# Changes to a nanobody against the PC4 C-terminal domain-containing protein

The target was transcriptional coactivator p15 (PC4) C-terminal domain-containing protein.

Target sequence: MDYKIIEELATLSTDSKGRKKKLIKISWYGKEPGYEIRTFDKDGTPLKRAMLTEDEYQELAKFMIGNY

Starting nanobody, numbered sequentially: QVQLQESGGGLVQAGGSLRLSCAKSGRGVTINMMGWFRQAPGKEREFVAAIFWEGGSANYADSVKGRFTILRDKGMNTAYLQMNSLEPEDTAVYYCAANGYNDRRGKNENFWGQGTQVTVSS

Modelled complex:
């Protein structure tokens, strides 16, 4: 296992094939956790990602809770 | 479907404390986050604090760090805002907010409470 998901913070979308995009806190190779927006297939296999800096994560969190 | 109900607002002297509560009711949406915004007269609504529901990670506006604490009780479906060392500048209507994922609709939805007045007198 090359990774450990520390926290699934939010589910952002599900497409017609059952792929889910999530905001997560994750550790790769036992290293310090970081934040990603990552797509998972319907079986839970991780696919493409966008990495976030700490500052980007904090701004995104504020945007998510208050934007409409 | 989701409804948010705030309580705990009121009048308090500067330096005092208040604890706001926000109870979530309704089903069909998986809550990602809950939090508070506030709006003082003549000002734009501003972010105060938010907590990610499952893991409890919290984010705060700089103006309230060290004075306010956001908490949640998943069993009671309730978020709390503990406000200490209140200042007259904290006077505002405080709105509970939530972001959740609606699996049937395939998208995120945002919900707002009706607001509760907090007044801090000098």
């Amino acid at each position: 296992m090359d990774y450990k998901i520390i926290e699934e913070l939010a589910t952002l979308s599900t497409d017609s094939k059952g792929r889910k995009k999530k905001l997560i806190k994750i550790s790769w190779y036992g290293k310090e956790p970081g934040y990603e927006i990552r797509t998972f297939d319907k079986d839970g296999t991780p696919l493409k990602r966008a990495m976030l800096t700490e500052d980007e994560y904090q701004e995104l969190a504020k945007f998510m809770i208050g934007n409409y | 479907q989701v409804q948010l109900q705030e309580s705990g607002g009121g009048l308090v002297q500067a330096g005092g404390s208040l604890r706001l509560s926000c109870a979530k009711s309704g089903r069909g949406v998986t809550i990602n986050m809950m939090g508070w915004f506030r709006q003082a007269p003549g000002k734009e609504r501003e972010f105060v604090a938010a907590i990610f529901w499952e893991g409890g990670s919290a984010n705060y506006a700089d103006s309230v760090k060290g004075r306010f604490t956001i908490l949640r009780d998943k069993g009671m479906n309730t978020a709390y805002l503990q406000m200490n060392s209140l200042e007259p500048e904290d006077t505002a209507v405080y709105y509970c907010a939530a972001n959740g994922y609606n699996d049937r609709r395939g998208k995120n939805e945002n919900f707002w409470g009706q607001g509760t007045q907090v007044t801090v007198s000098s």

All structures and outcomes below were predicted computationally, and none was tested experimentally.

## A50P

The predicted effect of A50P on affinity was strongly detrimental. Binder Ala50, in CDR2, had rested against target Ile65, and the mutant could not be placed reliably on the target. Proline restricts the backbone and lacks an amide hydrogen, so it may have distorted this surface. The starting design remained the template, the best design so far.

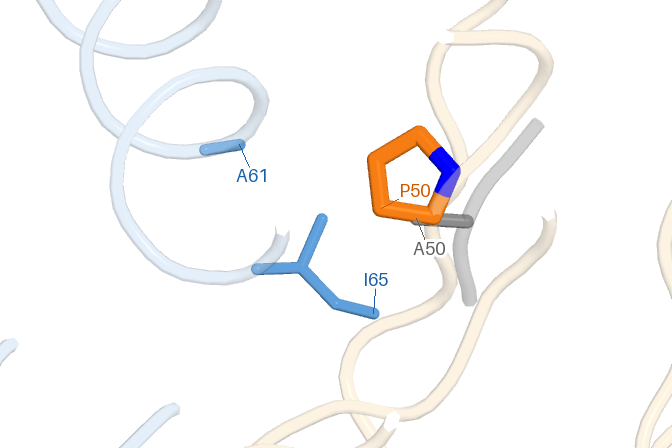
A50P beside target Ala61 and Ile65, with the old side chain gray, the new one orange and target residues blue. Dashes in these pictures mark polar contacts in a single prediction; the text goes by what most predictions agree on, which may be fewer bonds.

## G55R+N59H

For this binder, G55R+N59H was predicted to hinder binding severely. In CDR2, the Gly55 backbone had hydrogen-bonded to target Glu7, while binder Asn59 grazed target Tyr57, Gln58 and Ala61. No dependable complex emerged, perhaps because the loop needed glycine's flexibility, though either change could have been responsible.

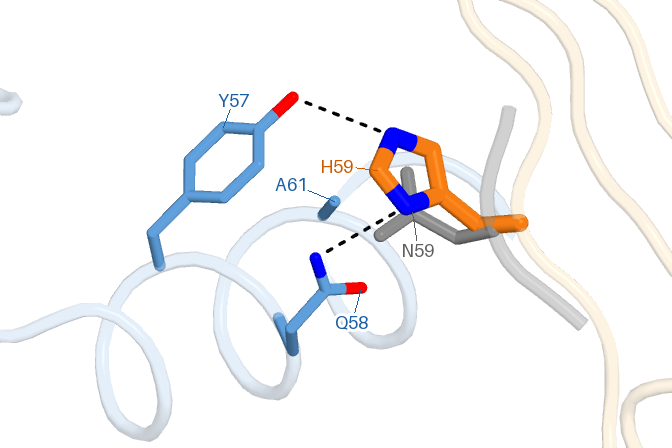
N59H near target Tyr57, Gln58 and Ala61.

## F52R+N99L

The model suggested that F52R+N99L left affinity far lower than before. Binder Phe52, in CDR2, had covered target Leu9, Leu23, Tyr57 and Ala61, and CDR3 Asn99 had hydrogen-bonded to the target's Met64 backbone. Burying a charge, losing that bond, or both could explain why the binding mode became uncertain.

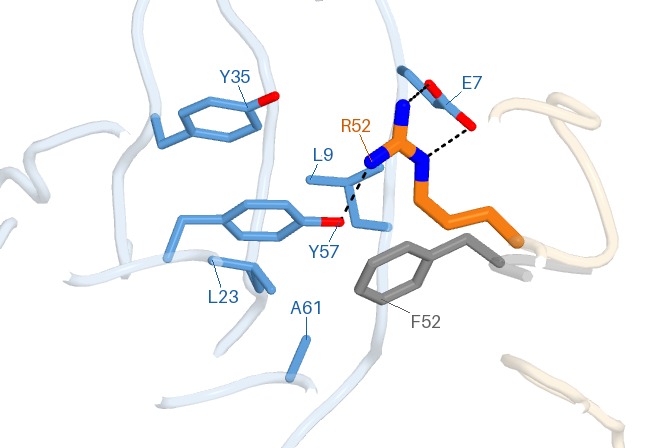
F52R among target Glu7, Leu9, Leu23, Tyr35, Tyr57 and Ala61.

## M33F

In predicted binding, M33F made the nanobody far inferior to the template. Met33, in CDR1, had fitted against Ala61, Met64 and Ile65 on the target's helix. The mutant found no convincing placement, suggesting that a rigid aromatic ring was too bulky here.

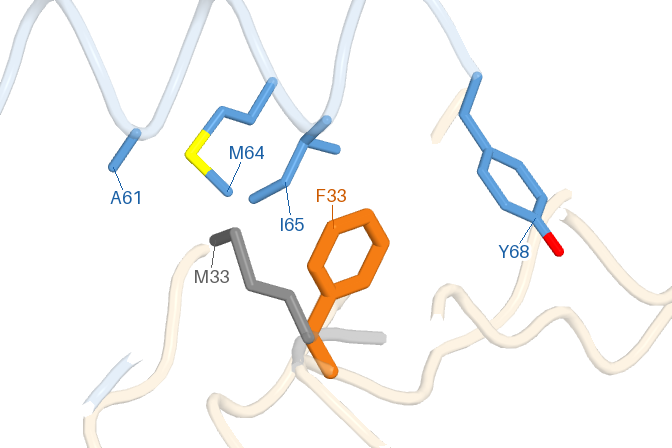
M33F beside target Ala61, Met64, Ile65 and Tyr68.

## M33L+A58P

The binder carrying M33L+A58P was predicted to outperform the template in binding. Its Leu33 kept methionine's contacts with target Ala61, Met64 and Ile65. In CDR2, Ala58 had lacked a steady partner, whereas the Pro58 backbone hydrogen-bonded to target Gln58.

Nearby, binder Phe52 reached target Met64, the binder's Gly56 backbone bonded to target Glu7, and binder Ser57 traded its bond with Glu7 for a backbone bond to target Tyr35. Proline may have steadied the loop, but neither change was tested alone. Both entered the template.

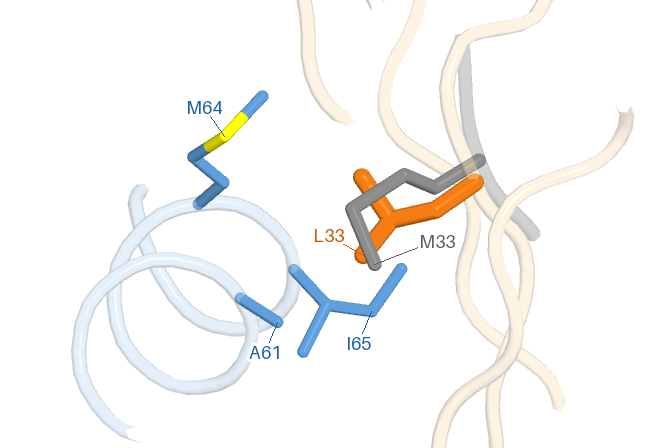
M33L against target Ala61, Met64 and Ile65.

## S57Q+N108M

Essentially no effect on affinity was expected from S57Q+N108M. Binder Gln57 lost serine's bonds to target Tyr35. In CDR3, Met108 exchanged a hydrogen bond to the target's Thr11 backbone for packing against its Leu12 and Tyr68, and binder Gly106 gained a backbone bond with target Thr14. Gains and losses apparently balanced, and the template stayed.

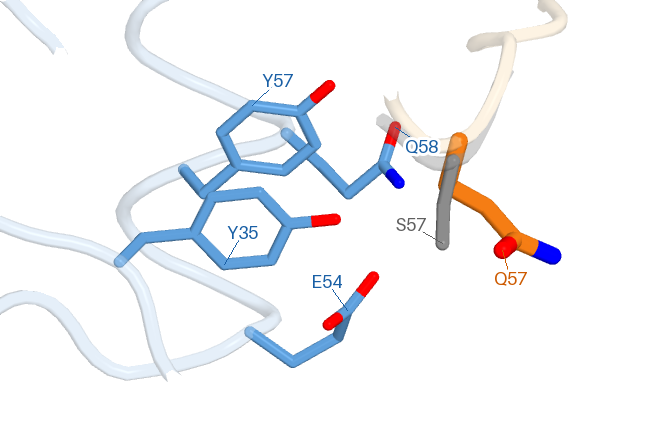
S57Q near target Tyr35, Glu54, Tyr57 and Gln58.

## N32H+G56Y

For this binder, N32H+G56Y greatly hindered modelled binding. His32, in CDR1, kept asparagine's bond to the target's Thr11 backbone and added one to its Leu9, but lost contact with its Met64. Binder Tyr56 leaned on target Glu7 without glycine's backbone bond, and binder Ser57 let go of target Tyr35. Disturbance of CDR2 may have outweighed the new contacts.

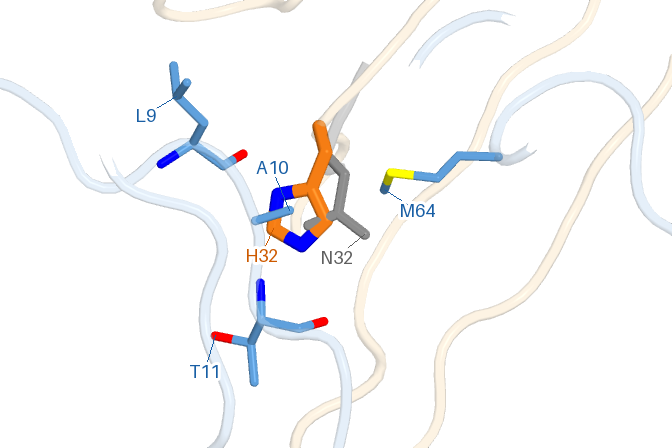
N32H beside target Leu9, Ala10, Thr11 and Met64.

## N32I+A97M

The model suggested that N32I+A97M left affinity much lower, with no trustworthy arrangement of the complex. Isoleucine could not reproduce binder Asn32's side-chain bond to target Thr11. Methionine may also have crowded the spot where small Ala97, in CDR3, had met target Ile65.

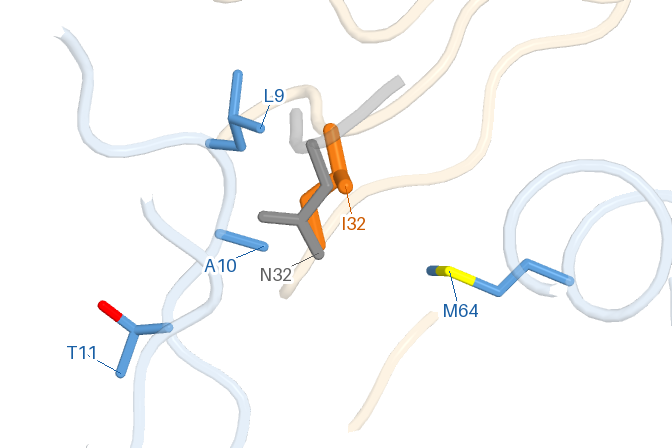
N32I near target Leu9, Ala10, Thr11 and Met64.

## G55N+P58Y

In terms of computed binding, G55N+P58Y made the nanobody far inferior to the template. Binder Gly55 had only brushed target Glu7, Leu9 and Tyr57, while the binder's Pro58 backbone had bonded to target Gln58. The mutant's position was unresolved, possibly because glycine and proline had set the shape of CDR2.

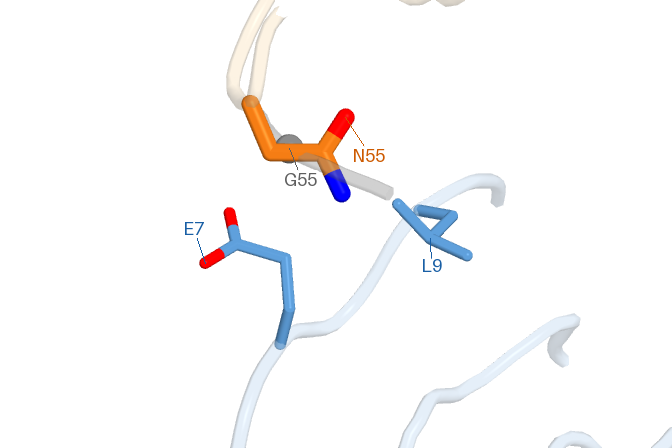
G55N near target Glu7 and Leu9.

## G56K+N108E

The mutant carrying G56K+N108E roughly matched the template in predicted binding and was not kept. Binder Lys56 lost glycine's bond to target Glu7 and formed no salt bridge, while binder Ser57 lost its bonds to target Tyr35 and Tyr57. CDR3 may have compensated: Glu108 gave up asparagine's bond to target Thr11 but paired backbones with target Leu12, as binder Gly106 did with target Thr14.

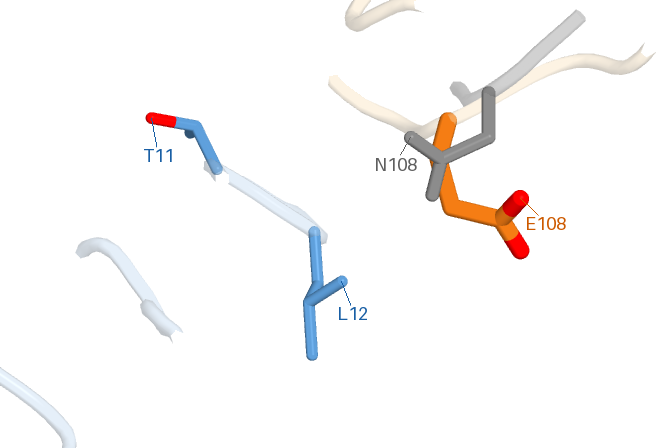
N108E beside target Thr11 and Leu12.

## E54K+N110L

The predicted effect of E54K+N110L on affinity was beneficial. In CDR3, Asn110 had hydrogen-bonded to the backbone of target Met64 and Ile65; Leu110 instead packed against Ile65. Binder framework residues Phe37 and Phe47 also reached target Asn67.

CDR2 position 54 only skimmed target Glu7, Glu8 and Leu9 before and after, but lysine may have suited those acidic neighbours better. Charge, nonpolar packing or both could have helped, and the pair joined the template.

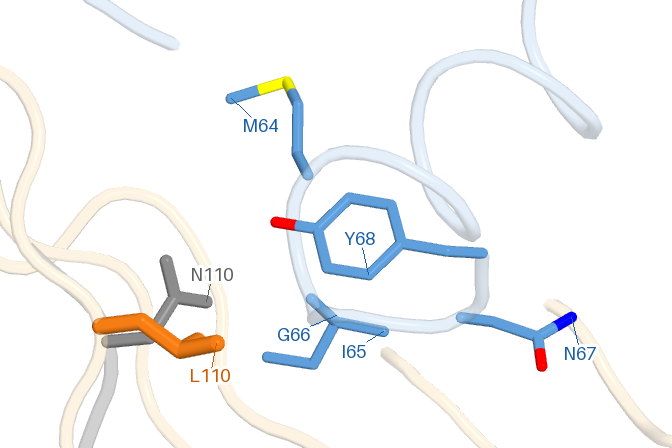
N110L beside target Met64, Ile65, Gly66, Asn67 and Tyr68.

## N32D+G55K

For this binder, N32D+G55K was expected to hinder binding badly, and no reliable complex formed in the model. Unlike binder Asn32, charged aspartate could not donate a side-chain hydrogen bond to the target's Thr11 backbone. Lysine at binder position 55 may have strained the loop, despite lying near acidic target Glu7.

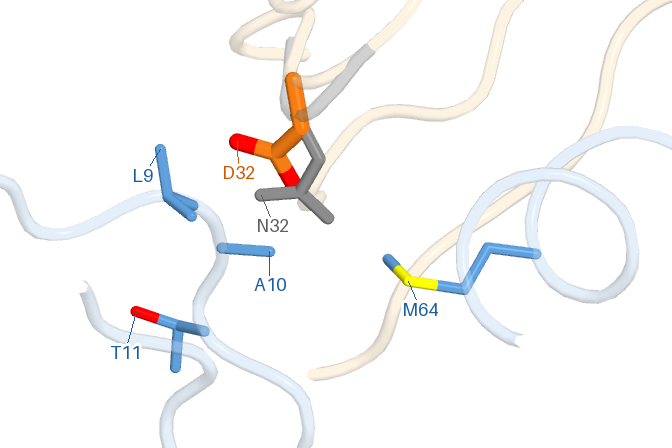
N32D near target Leu9, Ala10, Thr11 and Met64.

## N99E+G106A

The model suggested that N99E+G106A left affinity far lower. Binder Glu99 touched target Met64 and Ile65 but lacked asparagine's bond to the Met64 backbone, and the binder's Phe37 and Phe47 lost target Asn67. Binder Ala106, like glycine, hardly met the target, so the missing hydrogen-bond donor was a plausible but unproven cause.

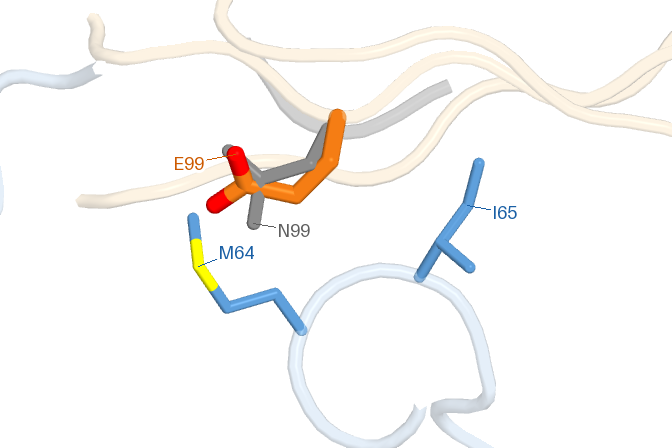
N99E against target Met64 and Ile65.

## F52M+L110N

In predicted binding, F52M+L110N made the nanobody far inferior to the template. Binder Met52 kept most of phenylalanine's partners but lost target Met64. Binder Asn110 only grazed target Ile65, which also lost contact with binder Phe47. Thinner packing on this helix probably contributed.

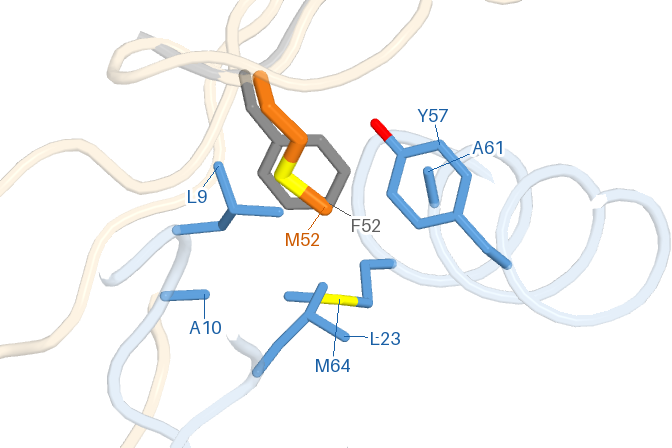
F52M among target Leu9, Ala10, Leu23, Tyr57, Ala61 and Met64.

## N32Y+K54D

The binder carrying N32Y+K54D greatly underperformed the template in modelled binding and had no well-defined placement. Tyrosine may have been too large where binder Asn32 met target Ala10 and Thr11, while aspartate returned a negative charge to the vicinity of target Glu7 and Glu8.

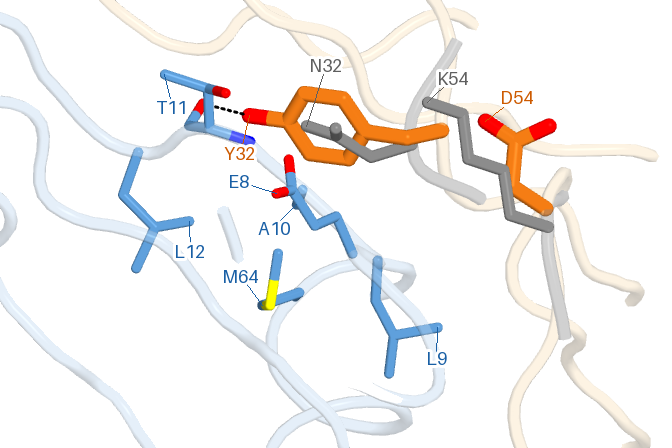
N32Y+K54D with target Glu8, Leu9, Ala10, Thr11, Leu12 and Met64.

## N32Q

The computed effect of N32Q on affinity was beneficial. Like asparagine, binder Gln32 lay against target Ala10 and bonded to the Thr11 backbone. Elsewhere, binder Pro58 regained a lapsed bond to target Gln58, and binder Tyr101 lost contact with target Leu12. The longer amide may have fitted more comfortably, but the contacts did not clearly explain the gain. This mutant became the template.

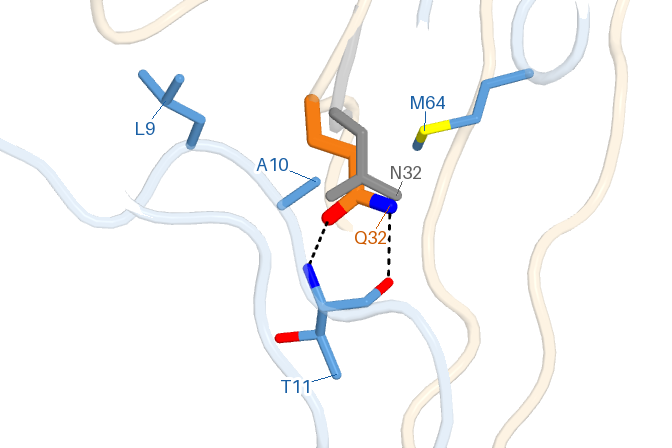
N32Q beside target Leu9, Ala10, Thr11 and Met64.

## Q32L+F52N

For this binder, Q32L+F52N was predicted to hinder binding severely, leaving no credible complex. Leucine removed the amide that had bonded to target Thr11, while asparagine put a small polar group where binder Phe52 had covered a largely nonpolar patch. Either mismatch might have sufficed.

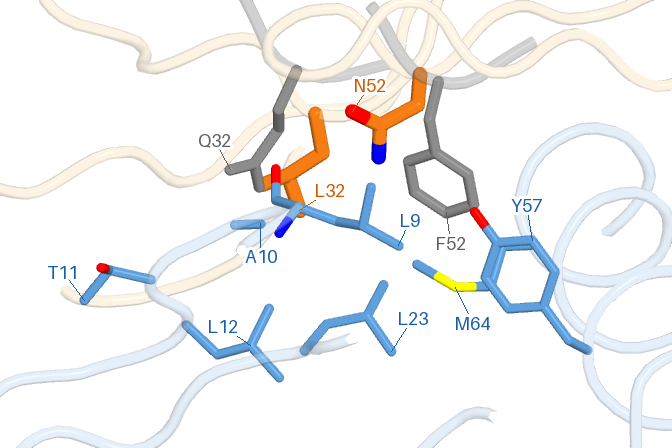
Q32L+F52N with target Leu9, Ala10, Thr11, Leu12, Leu23, Tyr57 and Met64.

## Q32F+N108Q

The model suggested that Q32F+N108Q left affinity much lower. Binder Phe32 touched target Ala10 and Met64 but lost the Thr11 bond, and the binder's Leu33, Phe52 and Asn99 each lost some packing. Binder Gln108 retained the bond Asn108 had by then made to the target's Leu12 backbone, making the ring the likelier cause.

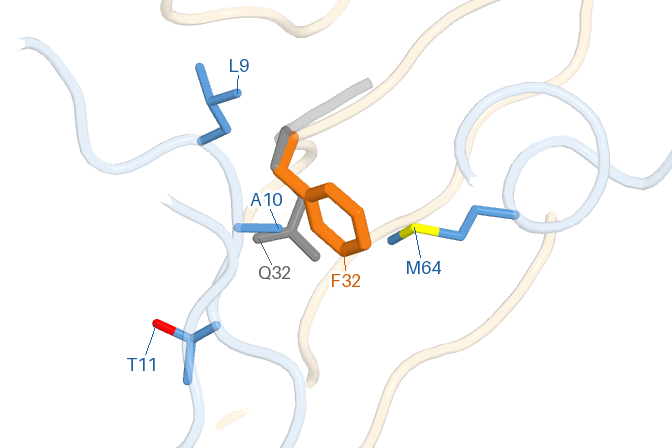
Q32F beside target Leu9, Ala10, Thr11 and Met64.

## N32Q+M33L+E54K+A58P+N110L

The best design combined these changes and was predicted to bind far better than the starting nanobody.

Final sequence: QVQLQESGGGLVQAGGSLRLSCAKSGRGVTIQLMGWFRQAPGKEREFVAAIFWKGGSPNYADSVKGRFTILRDKGMNTAYLQMNSLEPEDTAVYYCAANGYNDRRGKNELFWGQGTQVTVSS

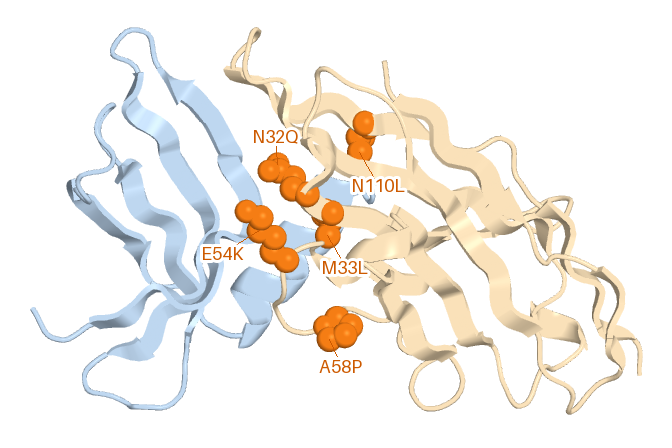
The final complex, with the target pale blue, the binder pale orange and side chains that differ from the start as orange spheres.

The predictions favored nonpolar cover around the target's Ala61, Met64 and Ile65. The binder supplied it through leucines at 33 and 110, phenylalanines at 37 and 47, small alanines at 50 and 97, and Phe52, whose ring also reached target Leu9, Leu23 and Tyr57.

Around this core, they favored amides at binder positions 32 and 99, which bonded to the target's backbone, and a CDR2 containing Lys54, Gly55 and Pro58. Binder Tyr101 bonded to target Thr14 and binder Asp103 formed a salt bridge with target Lys20, although neither was varied. Binder positions 57 and 108 tolerated some substitution.

The changes most clearly disfavored in the binder were proline at 50 and phenylalanine at 33, each tested alone. Paired changes argued, less directly, against replacing its Phe52 or Gly55, or giving up the amide at 32 or 99.